Target, a bacterial peptidase M24 domain-containing protein: MVDSRTQEIWNAVRDARDAAVTFLREQFELGGEVRGYEVDQVARALIVDRGYGEYFVHRTGHSMDIDLHGSGPNLDNLETRDDRLLVPGIGFSVEPGIYIPDEIGVRSEINVYWGPDGPEVSPRDIQQEIFLLMDV

Starting binder, a nanobody (VHH): DVQLVESGGGLVQPGGSLRLSCAASGDGISIFKMGWYRQAPGKQRELVATIMWDGDTNYADSVKGRFTISRDNAKNTVYLQMNSLRPEDTAVYYCNAFLRVGYGPARLYWGQGTLVTVSS

The site was a mostly helical surface of the target. It offered nonpolar side chains at Ala19, Phe23, Leu30, Val42, Ala45 and Leu46, interspersed with polar and charged ones such as Gln27, Glu38, Gln41, Asp49 and Arg50, while a loop contributed Arg81. The nanobody met this surface with all three of its complementarity-determining regions (CDRs) and part of its framework. Residues are numbered sequentially along each chain, not by an antibody scheme.

Structures and outcomes alike were computed rather than measured, with the effect of each mutation judged from a predicted model of the complex. Each step mutated the running best and was compared with it.

## Step 1: Phe32Leu

Phe32Leu, in CDR1, ranked better than the starting design and became the running best. The phenylalanine had rested against the target's Val42, Ala45 and Leu46, whereas the leucine only grazed Val42 and Ala45. Since contact diminished, the contacts alone did not explain the gain. A smaller side chain that was still hydrophobic may have been easier to accommodate against this nonpolar stretch of helix.

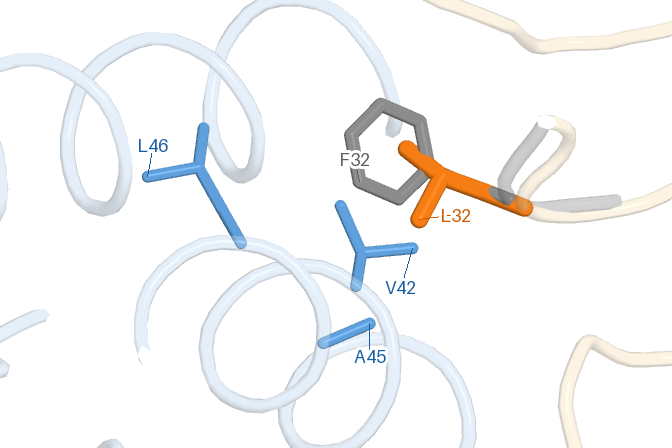
Phe32Leu beside the target's Val42, Ala45 and Leu46, with the old side chain in gray, the new one in orange and target residues in blue. In every panel, a dashed line is a polar contact in that particular model; the text follows the consensus of the predictions, so the two can differ.

## Step 2: Met52Leu

With Met52Leu, in CDR2, the design ranked far worse, and the mutation was discarded. Methionine had lain along the target's Glu38 and Gln41, but the variant could not be placed on the target with confidence, so its contacts could not be read. The two residues are similar in size and hydrophobicity, which pointed to shape: a flexible, unbranched chain may fit alongside these polar side chains where a forked one cannot.

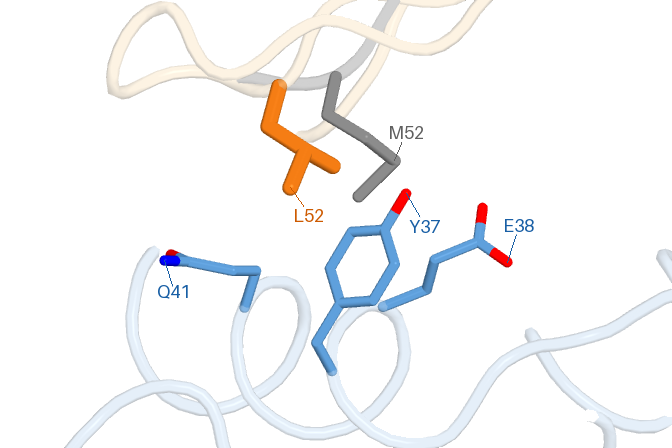
Met52Leu shown with the target's Tyr37, Glu38 and Gln41.

## Step 3: Trp53Val

The neighbouring CDR2 mutation, Trp53Val, ranked better and was carried forward with Leu32. Tryptophan had leaned on the target's Ala45, which valine scarcely reached. As in the first step, the ranking rose while direct contact fell. One possible reading was that a large ring near Ala45 hindered the seating of the surrounding loop more than it contributed.

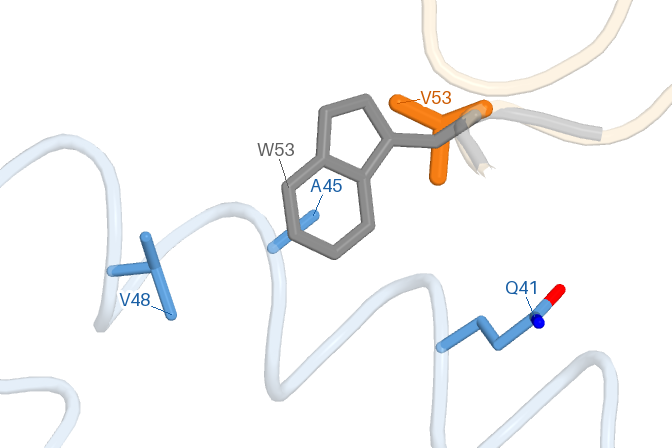
Trp53Val near the target's Gln41, Ala45 and Val48.

## Step 4: Lys33Gln

Lys33Gln, in CDR1, ranked far worse and left the running best unchanged. The lysine had lain against the target's Phe23, donated a hydrogen bond to Gln27 and formed a salt bridge with Glu38. No reliable arrangement of the complex emerged with glutamine. This residue can form hydrogen bonds but is shorter and uncharged, so the loss of the pairing with Glu38 was a plausible contributor.

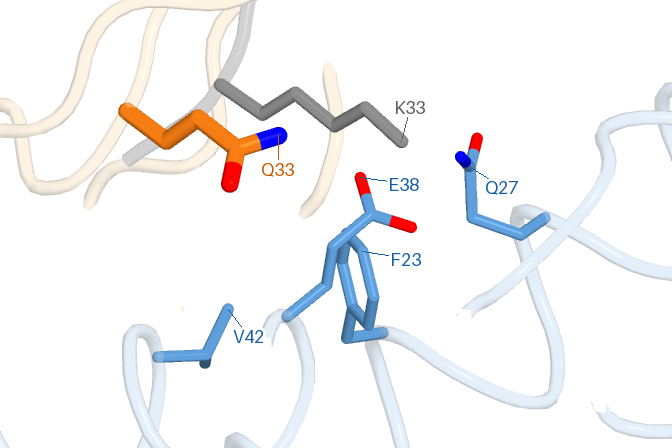
Lys33Gln among the target's Phe23, Gln27, Glu38 and Val42.

## Step 5: Asn58Gln

The ranking stayed about the same after Asn58Gln, in CDR2, and the mutation was not kept. Asparagine had formed a hydrogen bond with the target's Tyr37, and the longer glutamine formed one with the target's Arg35 instead. One polar contact thus replaced another, suggesting that either amide could find a partner here.

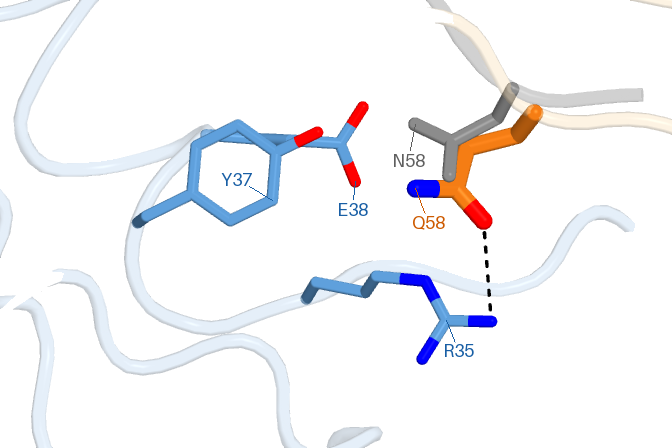
Asn58Gln with the target's Arg35, Tyr37 and Glu38.

## Step 6: Lys33Arg

Lys33Arg ranked far worse than the running best and was set aside. The binder's position became uncertain, leaving no dependable counterpart to the lysine's contacts with the target's Phe23, Gln27 and Glu38. Because arginine retains the positive charge, charge alone could not account for the preference for lysine. Its broad, flat guanidinium group may have been unable to occupy a space suited to a compact amine.

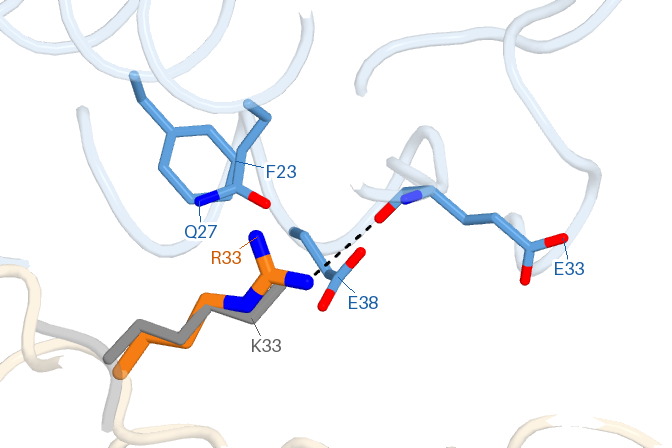
Lys33Arg shown against the target's Phe23, Gln27, Glu33 and Glu38.

## Step 7: Lys33Asn

A far worse ranking also followed Lys33Asn, which was dropped. Again the prediction did not settle on a trustworthy complex. Asparagine lacks both the charge that had paired with the target's Glu38 and the long aliphatic stem that had lain against Phe23. Together, the replacements at position 33 implied that reach, charge and a slender shape were needed in combination.

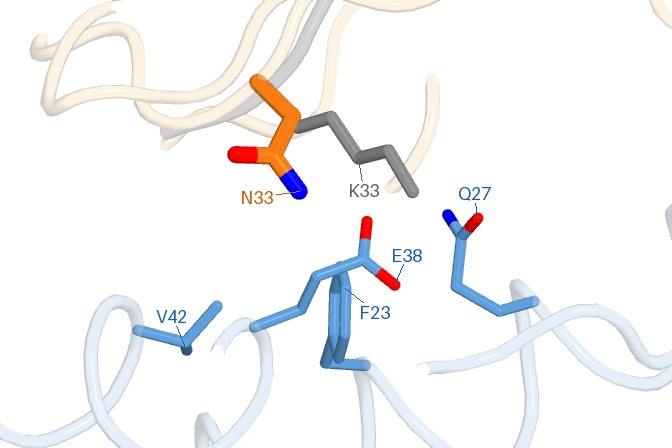
Lys33Asn, laid onto the earlier design's pose, with the target's Phe23, Gln27, Glu38 and Val42.

## Step 8: Phe98Val

In CDR3, Phe98Val ranked far worse, so phenylalanine was retained. Its ring had sat against the target's Thr22 and Phe23, and with valine the binder had no well-defined placement. Valine is hydrophobic but short, and probably could not cover the same surface or reproduce the contact between the aromatic rings.

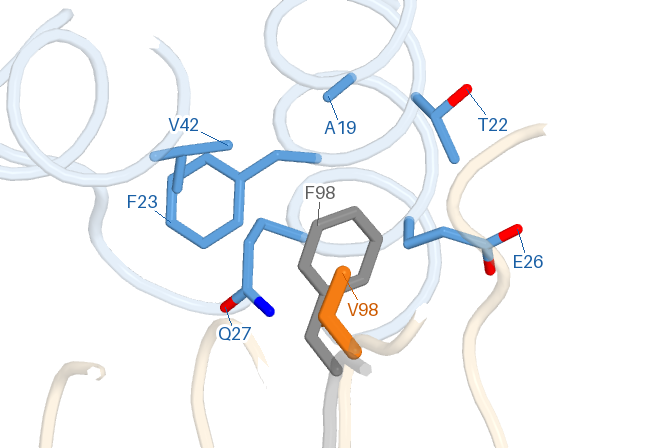
Phe98Val facing the target's Ala19, Thr22, Phe23, Glu26, Gln27 and Val42.

## Step 9: Asn96Gln

Asn96Gln, at the base of CDR3, ranked far worse and was not adopted. The asparagine had made only glancing contact with the target's Leu30, yet lengthening it by a methylene group left the complex without a credible model. So faint a contact did not explain so large an effect. The longer side chain may have crowded its neighbours or disturbed the footing of the loop.

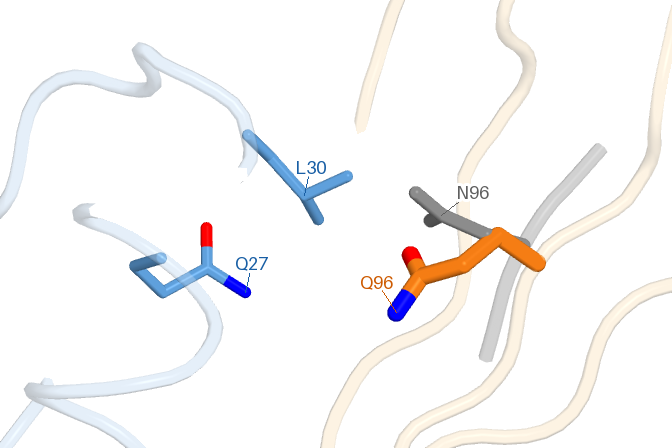
Asn96Gln beside the target's Gln27 and Leu30.

## Step 10: Asp56Trp

Asp56Trp, in CDR2, made no clear difference to the ranking, and the running best stood. The aspartate had formed a salt bridge with the target's Arg81. Tryptophan instead lay against Arg81 and the target's Tyr37, to which it also made a hydrogen bond.

Nearby, the binder's Asp54 gave up its hydrogen bond to the target's Gln41, gaining one to Asn77 and a salt bridge with Arg81, while the binder's Val53 came to rest on Gln41. The loop appeared to compensate, with another aspartate taking over the charge pairing.

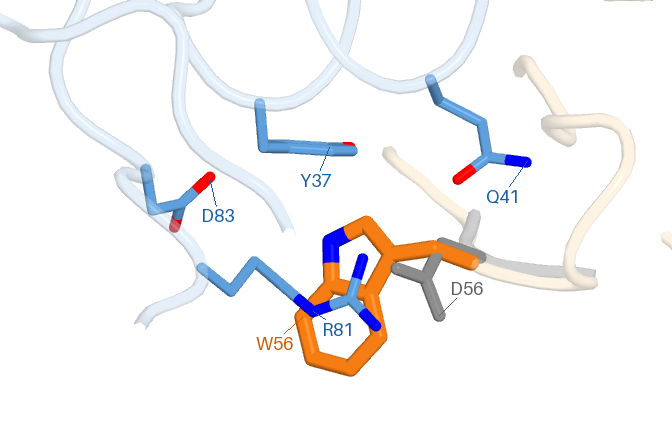
Asp56Trp with the target's Tyr37, Gln41, Arg81 and Asp83.

## Step 11: Asp54Trp

The same substitution earlier in the loop, Asp54Trp, ranked far worse and was rejected. Asp54 had been hydrogen-bonded to the target's Gln41, and the variant yielded no convincing docked structure. That bond had also been lost in the previous step at no evident cost, so its loss was unlikely to be the whole cause. The bulk of the indole, the removal of the negative charge or a change in the loop's turn could each have contributed.

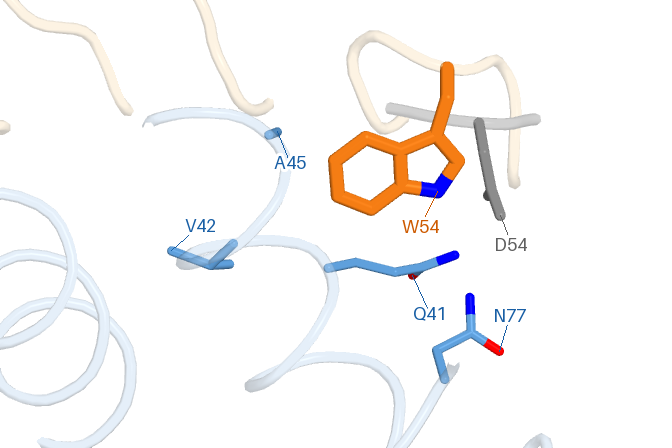
Asp54Trp near the target's Gln41, Val42, Ala45 and Asn77.

## Step 12: Phe98Met

Phe98Met left the design ranking far worse and was not carried forward. The ring's contacts with the target's Thr22 and Phe23 gave way to a complex too uncertain to interpret. Methionine is longer and more adaptable than valine, yet it also failed to substitute. This suggested that the position depended on a flat, rigid aromatic surface as well as on hydrophobicity.

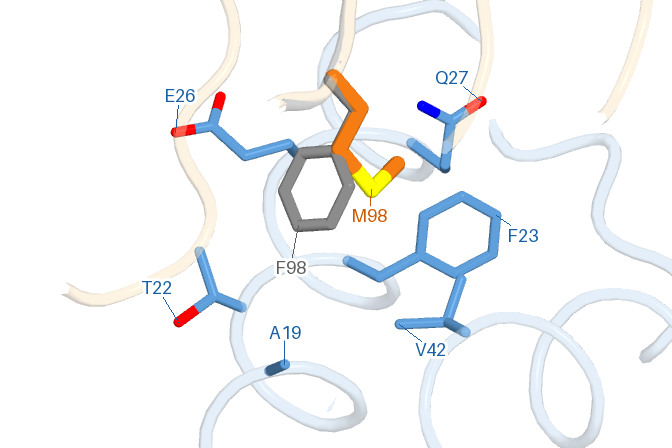
Phe98Met, superimposed on the earlier design's pose, with the target's Ala19, Thr22, Phe23, Glu26, Gln27 and Val42.

## Step 13: Arg100Phe

Arg100Phe, in CDR3, ranked better and joined Leu32 and Val53 in the running best. The arginine had touched the target's Leu46 and formed a salt bridge with Asp49, but it had also held its positive charge close to the target's Arg50. Phenylalanine lay against Leu46 and Asp49, and elsewhere the binder's Ala106 regained a contact with the target's Ala19. Relief of the repulsion, together with a nonpolar ring on Leu46, apparently outweighed the lost salt bridge.

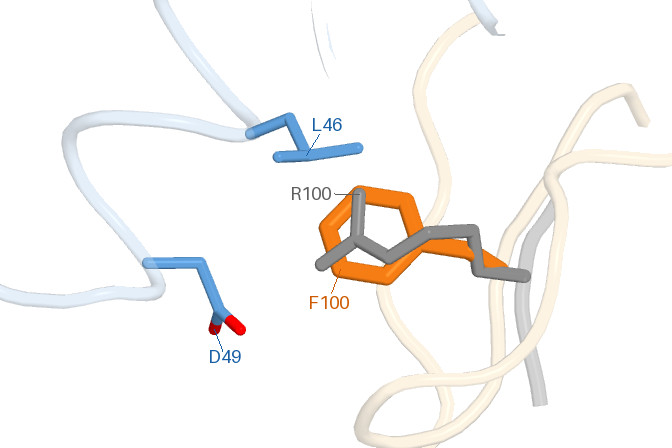
Arg100Phe beside the target's Leu46 and Asp49.

## Step 14: Phe100Val

Phe100Val ranked worse than the new running best, and phenylalanine stayed. Where the ring had been seated on the target's Leu46 and Asp49, valine merely brushed these residues and Arg50.

The rest of the interface shifted too. The binder's Leu32 gained contact with Ala45 and Leu46, and its Asp56 gained a hydrogen bond to Gln41. However, its Lys33 and Asp54 lost their hydrogen bonds to Gln27 and Gln41, respectively, and its Met52 lost contact with Glu38. Valine also avoids the repulsion from Arg50, so the advantage of phenylalanine over it probably lay in size and surface coverage.

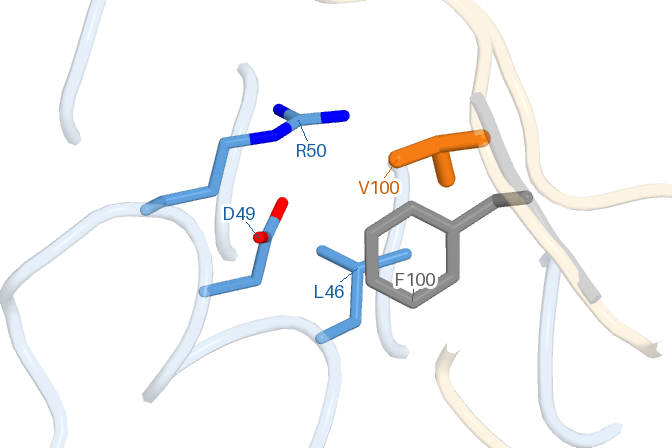
Phe100Val shown with the target's Leu46, Asp49 and Arg50.

## Step 15: Ser30His

Ser30His, in CDR1, ranked about level with the running best and was not retained. Serine had only just reached the target's Asp49, whereas histidine rested against it and formed a hydrogen bond. The added contact brought no evident benefit, perhaps because a polar bond at the rim of an interface largely replaces bonds to water.

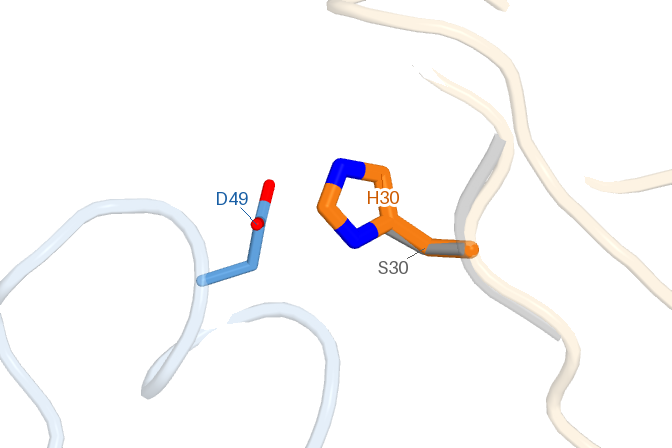
Ser30His next to the target's Asp49.

## The resulting design

The best design overall carried Phe32Leu, Trp53Val and Arg100Phe. It ranked far better than the starting nanobody, and its interface was predicted with confidence, although whether it binds remained untested.

Final sequence: DVQLVESGGGLVQPGGSLRLSCAASGDGISILKMGWYRQAPGKQRELVATIMVDGDTNYADSVKGRFTISRDNAKNTVYLQMNSLRPEDTAVYYCNAFLFVGYGPARLYWGQGTLVTVSS

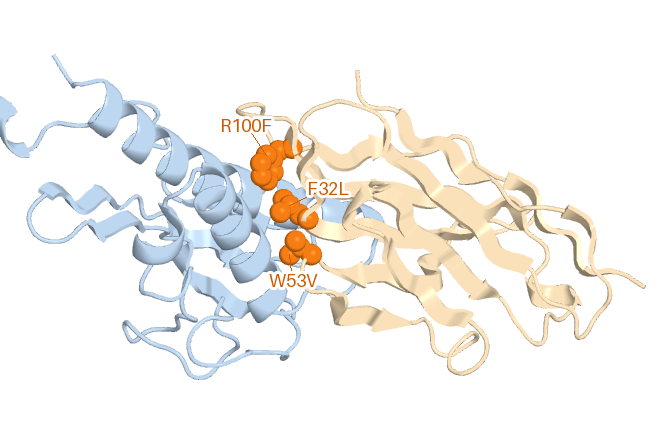
The whole final complex, with the target in pale blue, the binder in pale orange and the side chains that differ from the start as orange spheres.

## What the predictions favored

The predictions favored a core built around the target's Phe23, Glu38 and Gln41. On the binder, this meant a lysine at position 33 to span Phe23, Gln27 and Glu38, and an aromatic ring at 98 against Thr22 and Phe23. It also meant an unbranched methionine at 52 along Glu38 and Gln41, and an aspartate at 54 beside Gln41 and Arg81. The binder's Asn96 resisted lengthening as well, although only one alternative was tried at each of 52, 54 and 96.

Near the target's Val42 and Ala45, the models preferred modest aliphatic side chains at binder positions 32 and 53, while Leu46 and Asp49 were best met by a large, uncharged ring at 100. Positions 30, 56 and 58 tolerated the changes tried without benefiting from them. The binder's Tyr37, Tyr103, Ala106, Leu108 and Trp110 completed the modelled interface but were never varied.

The predictions argued against large aromatics at 32, 53 and 54, against a small side chain at 100 or a positive one so close to the target's Arg50, and against assuming that a chemically conservative swap in the core would be harmless.